User: The bacterial Clp protease adaptor ClpS offers a site where greasy and aromatic side chains sit among acids and arginines. How does a nanobody cover the nonpolar surface while satisfying the charges around it?

Target: MLEPLYHLVLLDDDQHTYAYVIEMLGKIFGYGREKSFALARIVDTAGRVVVETADHERVTLDQGKIHGYGPDPRIPTSKGSMSAVVEAADGS

Starting nanobody: QLQLVESGGGLVQAGGSLRLSCTASGSTSDMGWFRQGPGKEREFVAYILLSDGFTYYADSVKGRFTISRDNAKNTLYLQMNSLKSEDTAVYYCAANLILPFSGGVWGKGTRVTVSS

Co-folded model of the target and the binder:
């Protein structure tokens, strides 16, 4: 019996920089710069990117960390964190 | 207002080398090079994060192109070696890159033509 997995999906917006995304992913997930940059490129080009696949408890906890990370100080109009959503993983 | 001025573009034979420069008028958190070939969409070439010097390259240019920065001159470089006709494009310098890529600060571009 397999436990269900979920994707934590980061959504793009124009209120955050590449530098912000790289630093945030490093802080929250411990990712290195190369992986973090690659994920930033995907969210930029595709509008969304899976940043984590795990059980529901883990992705929900990490979603909260993303939502609490704060605004990008490099952008004066940035008012808050980036957004992430939890989606059930498809086994296909 | 932050301004970026590219230079160094030109005509070069395949197999040759060219060095592009981009001088910034103010502070930047990151910088990168992008290019747009004839009839193509703008594509990523190389990136540098200024806080720790992290660099990243598109697969098509790895081993041939090198991004670097002279902090004293506030200047970004792209050393392009072993040029191919596929490298023909307008090359753009960008800084303080945001999502989506159309944001941030961009230069006017410098044209590179690689002839057979």
């Amino acid at each position: 019996m397999l436990e269900p997995l979920y994707h934590l999906v980061l959504l793009d917006d124009d209120q955050h920089t590449y530098a912000y995304v790289i630093e945030m992913l490093g802080k929250i997930f411990g990712y290195g710069r190369e992986k973090s940059f690659a994920l930033a490129r995907i969210v930029d080009t595709a509008g969304r990117v899976v940043v984590e696949t795990a059980d529901h408890e883990r992705v929900t906890l990490d979603q909260g960390k993303i939502h609490g990370y704060g605004p990008d100080p490099r952008i004066p109009t940035s008012k808050g964190s980036m957004s992430a959503v939890v989606e059930a993983a498809d086994g296909s | 207002q932050l301004q970026l001025v590219e230079s160094g573009g030109g005509l070069v034979q395949a197999g040759g080398s060219l060095r592009l420069s981009c001088t910034a008028s103010g502070s930047t958190s990151d910088m990168g090079w992008f290019r747009q070939g004839p009839g193509k969409e703008r594509e990523f070439v190389a990136y540098i994060l200024l806080s720790d010097g992290f660099t990243y390259y598109a697969d098509s240019v790895k081993g041939r192109f090198t991004i670097s920065r002279d902090n004293a001159k506030n200047t970004l470089y792209l050393q392009m070696n072993s040029l191919k006709s596929e490298d023909t494009a307008v090359y753009y310098c960008a800084a303080n890159l945001i999502l989506p890529f159309s944001g941030g600060v961009w230069g006017k571009g410098t044209r590179v033509t690689v002839s057979s």

Reply: The structures and outcomes here all come from computational prediction of the interface, with nothing measured. Numbering is sequential along each chain, not an antibody scheme.

At the start, binder F44, Y47, F54 and Y56 gather around F37 on a target helix, and binder D52 pairs with target R33. In the binder's CDR3 loop, L97 and L99 form backbone hydrogen bonds with target Y18 and H16, respectively. Each trial is compared with the baseline, the best design so far.

User: Would D30→V + Y47→F strengthen the binder's grip?

Reply: No, the predicted grip is far weaker. Binder D30 only brushes target Y18 and A19, while Y47 rests against target Y18, I22 and F37. The variant has no reliable pose, so the loss of the acid cannot be separated from the loss of the hydroxyl.

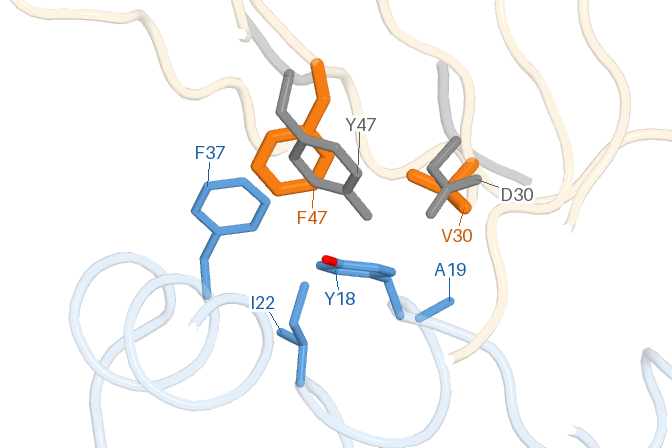
D30→V + Y47→F near target Y18, A19, I22 and F37, with old side chains gray, new ones orange and target residues blue. Only one of the repeated predictions is pictured each time, with dashes for its possible hydrogen bonds; the text counts only contacts that most of the models share.

User: Does D30→W improve affinity?

Reply: No, predicted affinity drops sharply, and no convincing complex forms. The aspartate's faint contacts do not explain this; it may help shape its own loop, CDR1.

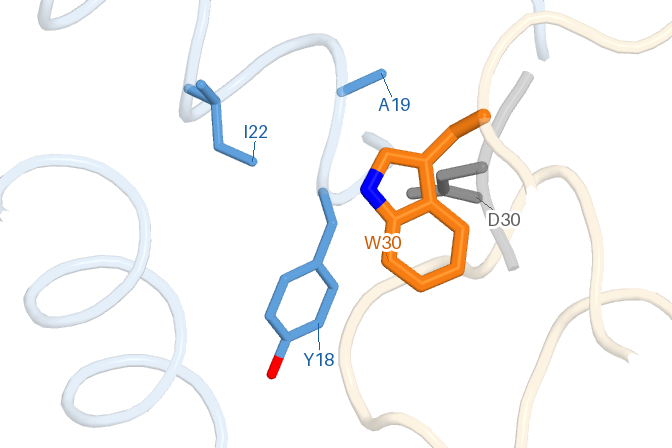
D30→W beside target Y18, A19 and I22.

User: If built, would F54→L + L99→S beat the baseline?

Reply: Probably not; it is predicted to fall far short. Binder F54 lies against target R33, E34 and F37, and L99 against target Y18, V21, V43 and M82. Both swaps remove nonpolar surface, and either could explain why the variant finds no settled position.

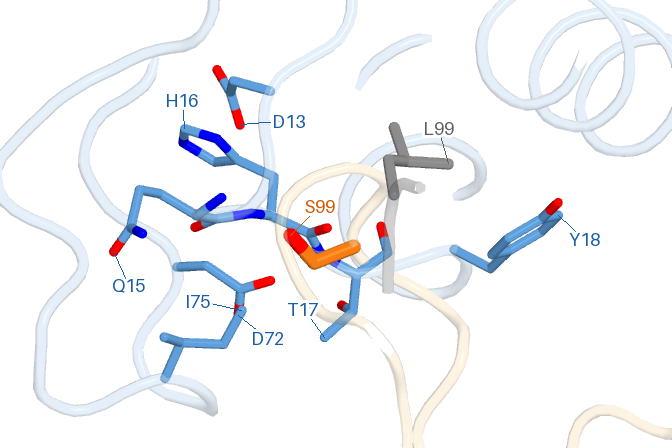
L99→S laid onto the earlier design's pose, near target H16, T17 and Y18.

User: Is F54→L alone tolerated?

Reply: No, much of the predicted affinity is lost. This CDR2 swap is enough to leave the pose uncertain. Leucine is still greasy, which suggests that the surface at target R33, E34 and F37 needs a broad, flat ring.

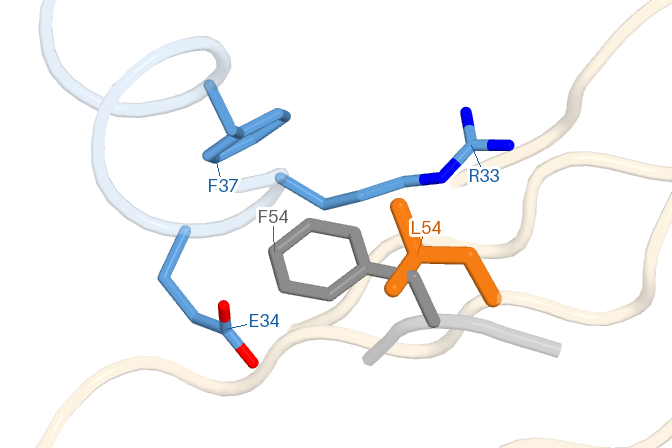
F54→L against target R33, E34 and F37.

User: If the binder carried S29→D + G103→R, would binding get stronger?

Reply: Yes, modelled binding gets stronger, and both swaps enter the baseline. Binder S29 grazes target A19 and R74, and G103 has no steady partner. Now D29 forms a salt bridge with target R74, and R103 lies against target D14 and forms another. Binder Y47 loses target Y18, and P100 loses target D14. Charge pairing plausibly outweighs those losses, though neither swap is tested alone.

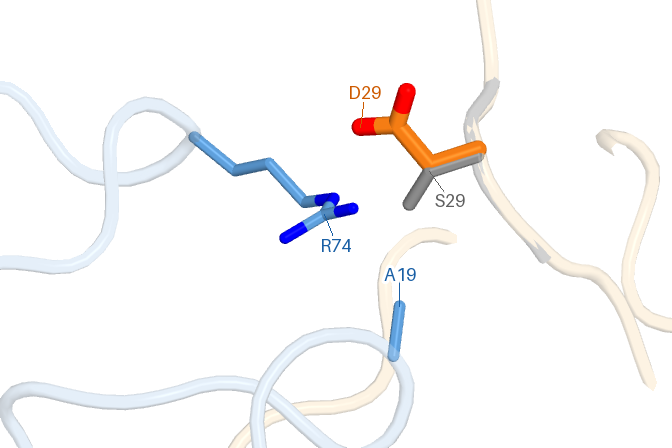
S29→D beside target A19 and R74.

User: Would L97→H tighten the grip?

Reply: No, it loosens the predicted grip. Histidine keeps leucine's backbone bond and packing with target Y18, but may suit that ring less well because it is more polar. Nearby, binder L99 loses target V43, while P100 regains target D14.

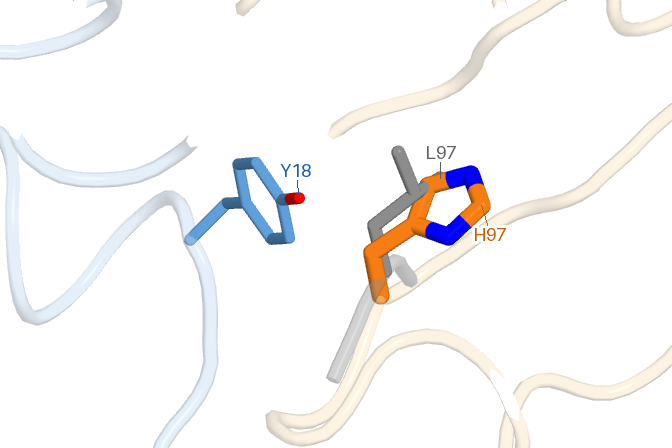
L97→H against target Y18.

User: Tell me whether D29→E + F54→L improves affinity.

Reply: No, computed affinity drops steeply. No dependable pose shows whether the longer acid still reaches target R74. F54→L already fails alone, so removing the ring from target F37 is the likelier cause.

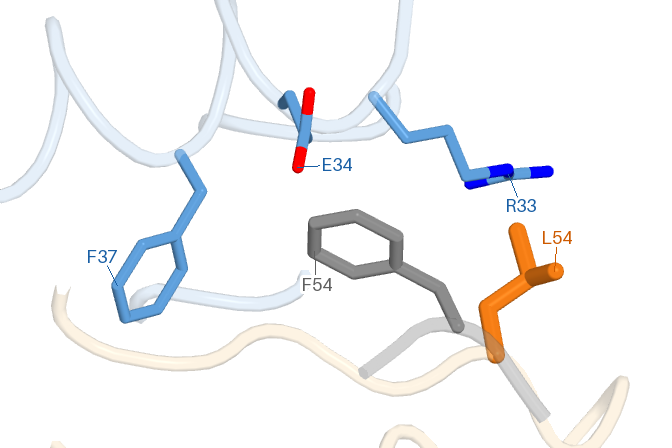
F54→L near target R33, E34 and F37.

User: Would a variant with F54→Y + Y56→R outdo the baseline?

Reply: Probably not; it is expected to fall short. Both positions keep their packing, and target E34 gains a hydrogen bond from Y54 and a salt bridge from R56. Binder I98 and F101 also pick up target D14 and R41, respectively. The added contacts do not explain the decline, though polar bonds do not always repay the cost of shedding water.

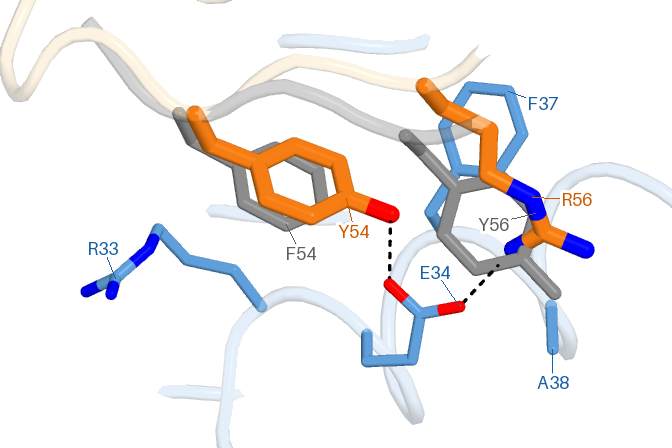
F54→Y + Y56→R along target R33, E34, F37 and A38.

User: Can the binder take F54→E without losing affinity?

Reply: No, the predicted loss is large, with no credible pose. An acid might pair with target R33, but it also removes the ring from target F37 and may repel E34.

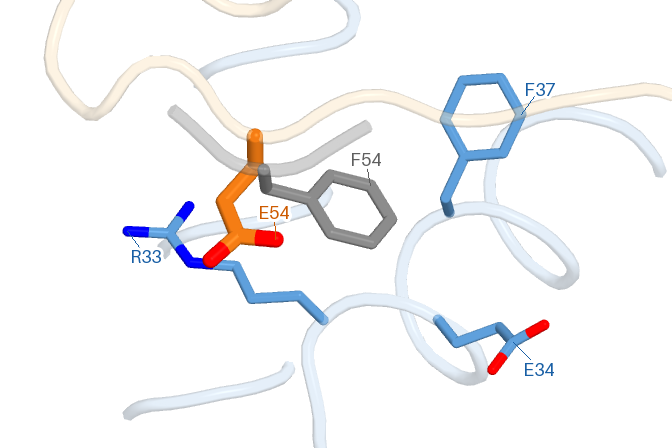
F54→E facing target R33, E34 and F37.

User: With L49→Q, would binding get stronger?

Reply: No, it is predicted to weaken instead. Leucine presses against target R33, whereas glutamine only skims target A19, I22 and R33. The amide seems a poorer fit for this patch, and binder P100 regaining target D14 does not compensate.

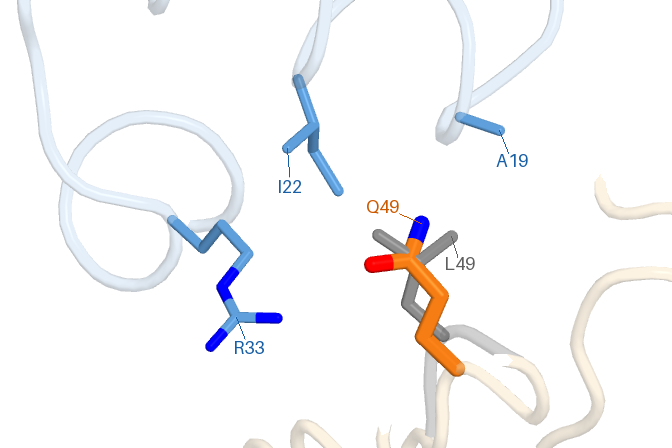
L49→Q among target A19, I22 and R33.

User: Would D30→P + F101→E strengthen the hold?

Reply: No, the modelled hold is much weaker, and the binder's placement becomes uncertain. In the baseline, F101 touches target D44 and bonds to it through the backbone, so glutamate could set acid against acid. Proline could also distort the loop near target Y18 and A19.

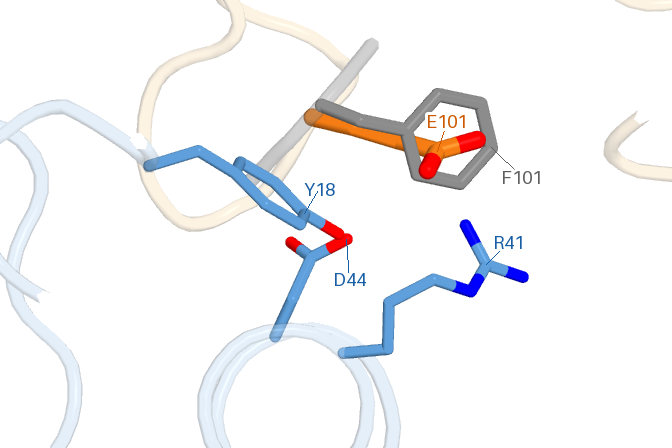
F101→E near target Y18, R41 and D44.

User: Does L99→D raise affinity?

Reply: No, predicted affinity falls heavily, leaving no trustworthy pose. Here leucine nestles against target Y18, V43 and D44 while its backbone bonds to H16. Burying a negative charge in that largely nonpolar spot, next to an acid, is probably costly.

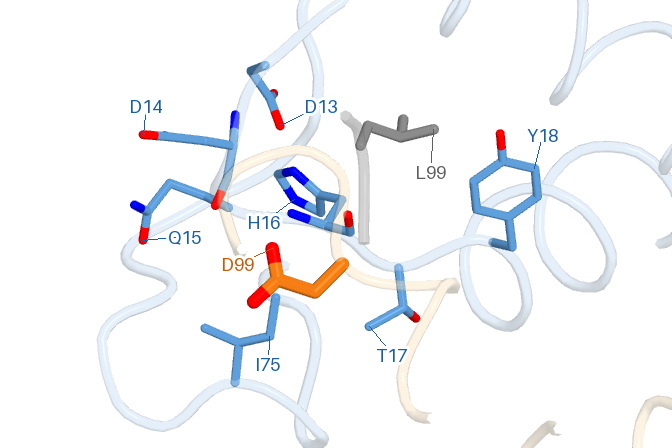
L99→D laid onto the earlier design's pose, near target D14, H16 and Y18.

User: Assuming Y47→R were built, would it beat the baseline?

Reply: Probably not; it falls far behind in the predictions. Tyrosine covers target I22 and F37, and the arginine variant has no well-defined placement. A flexible, charged side chain likely makes a poor cover for those hydrophobic residues.

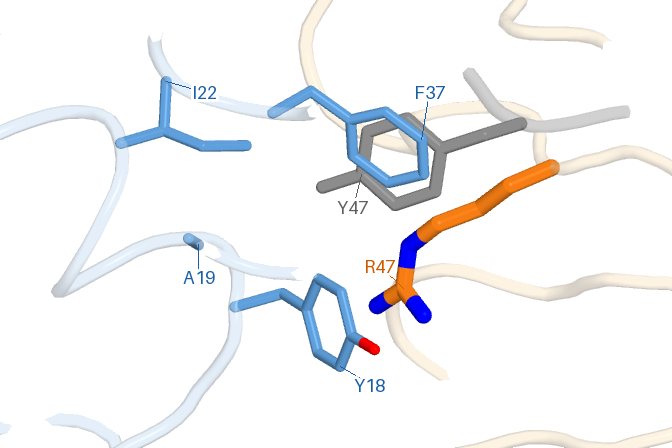
Y47→R beside target Y18, A19, I22 and F37.

User: Is P100→R tolerated?

Reply: Yes, and predicted affinity even improves, so it joins the baseline. Proline scarcely meets target D13, D14 and D44. Arginine lies along D13 and D14, bonds to the backbone of target D12, and uses its own backbone to bond with D12 and D44. This acidic patch probably welcomes both the positive charge and the backbone NH that proline lacks. Binder L99 also gains target V21 and M82, while F101 stops packing against D44.

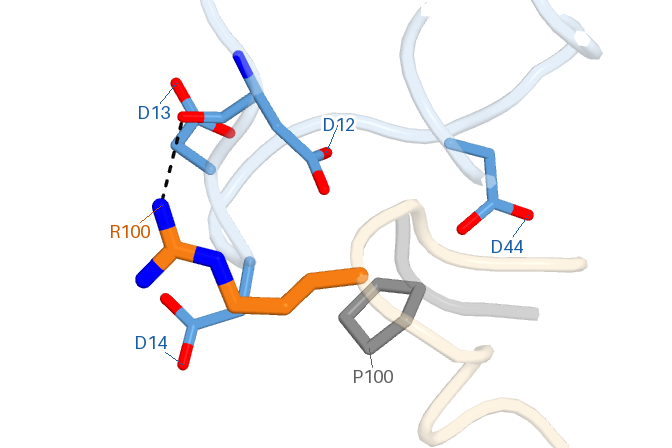
P100→R among target D12, D13, D14 and D44.

User: If the binder carried Y47→I + F54→D, would it bind more strongly?

Reply: No, it is expected to bind far more weakly, with no clear pose. Two rings bordering target F37 go at once, and an acid arrives near target E34. Each swap's share is unknown.

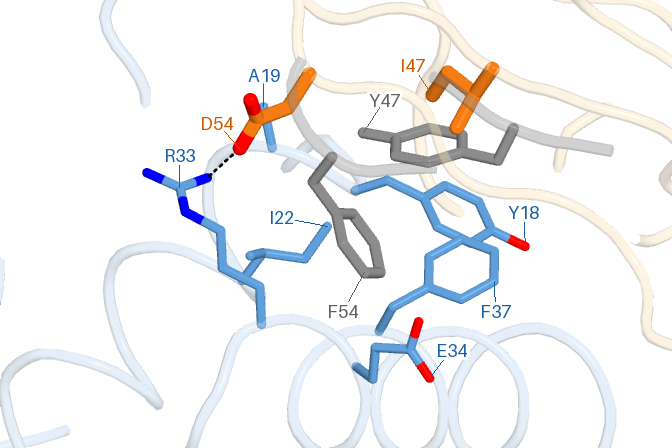
Y47→I + F54→D near target Y18, I22, R33, E34 and F37.

User: Would D29→E + L97→S strengthen the grip?

Reply: No, the computed grip weakens greatly. E29 keeps the salt bridge to target R74, and S97 keeps the backbone bond and contact with target Y18. However, binder L49 loses target A19, and F101 loses its bond to target D44. Serine may cover Y18 too sparsely, but its effect is not isolated.

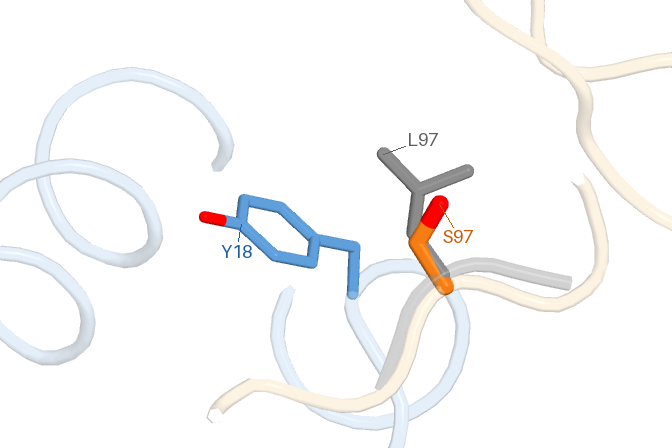
L97→S beside target Y18.

User: Does F101→H improve affinity?

Reply: Yes, predicted affinity improves, and H101 is carried forward. Either residue bonds to target D44 through its backbone, but neighbouring binder S102 now gains hydrogen bonds to target Y18, R41 and D44. The benefit may therefore come from how the loop settles. It survives the loss of binder D29's salt bridge and of L49's contact with target R33.

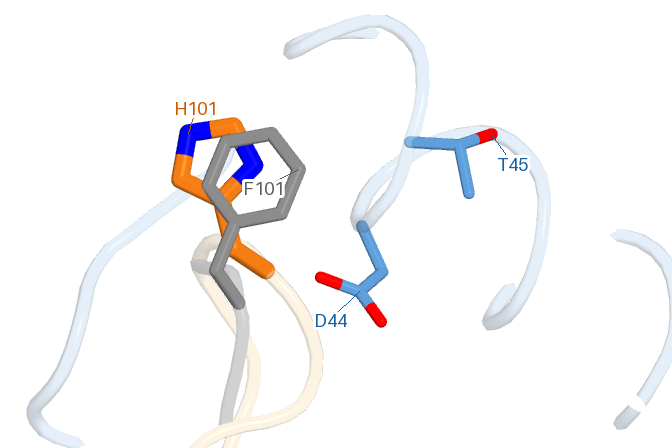
F101→H beside target D44 and T45.

User: If built, would F54→W + L97→M bind better than the baseline?

Reply: Probably not; it is predicted to trail badly. W54 still meets target R33, E34 and F37, and M97 still holds target Y18. Elsewhere, binder F44 loses target R41, and S102 loses its bond to Y18. Either the larger ring or the longer chain might shift the fit.

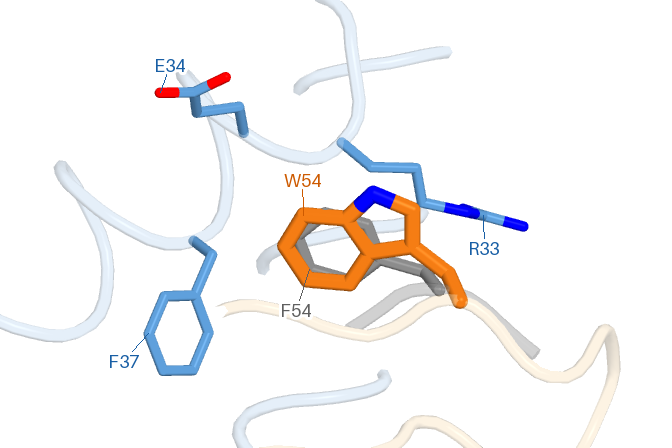
F54→W against target R33, E34 and F37.

User: Is D29→Y + S102→T tolerated without loss of affinity?

Reply: Yes, and modelled affinity even rises, so both are kept. By now D29 merely touches target R74, whereas tyrosine spans target T17, A19 and R74. T102 keeps serine's bonds to target R41 and D44 but drops the one to Y18. Binder L99 and H101 add contacts with D44, while L49 loses A19 and R100 loses its bond to target D12's backbone. Broader packing may explain the gain, but neither swap can be credited alone.

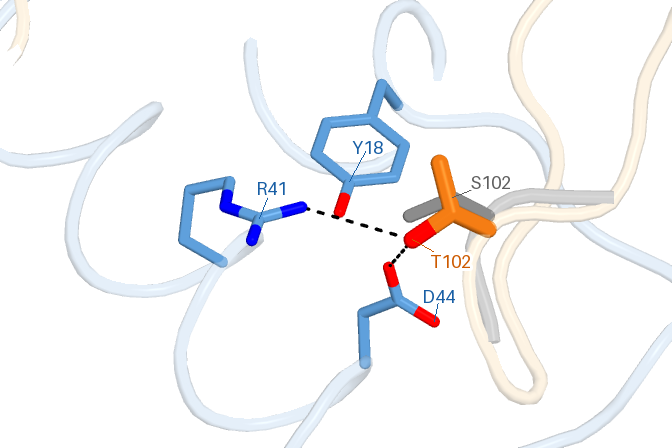
S102→T near target Y18, R41 and D44.

User: Which design ranks highest, and what does this target want?

Reply: The best carries S29→Y + P100→R + F101→H + S102→T + G103→R. Its predicted binding is far better than the start's, and its interface is confidently modelled.

Its sequence: QLQLVESGGGLVQAGGSLRLSCTASGSTYDMGWFRQGPGKEREFVAYILLSDGFTYYADSVKGRFTISRDNAKNTLYLQMNSLKSEDTAVYYCAANLILRHTRGVWGKGTRVTVSS

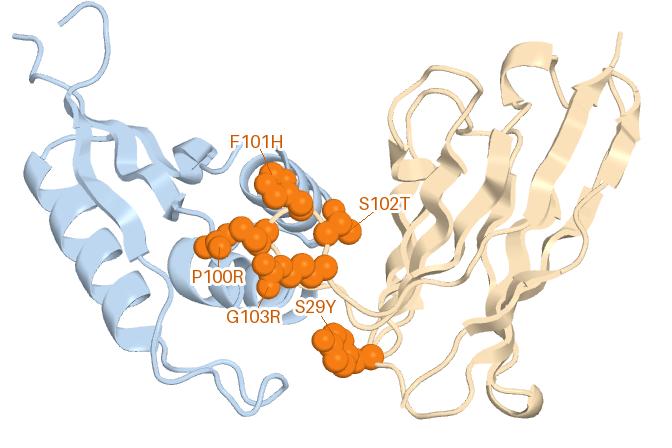
The whole final complex, with the target pale blue, the binder pale orange and side chains that differ from the start as orange spheres.

The predictions favor a nonpolar core with a polar edge. Around target F37, they favor the binder's aromatic set of F44, Y47, F54 and Y56, with L49 and D52 meeting target R33. Phenylalanine fares best at 54: variants with other rings keep a pose but rank lower, each alongside a second swap. Leucines suit 97 and 99, covering target Y18 and its neighbours while their backbones bond to the target.

At the edge, the favored choices are arginines at 100 and 103 for the target's acidic D12 to D14 loop, histidine at 101, and a small hydroxyl side chain at 102 for target R41 and D44. Tyrosine at 29 does well together with T102.

The predictions argue against charge at 47, 54 or 99, polar replacements for the leucines at 49 and 97, and replacing D30, however little of the target it touches.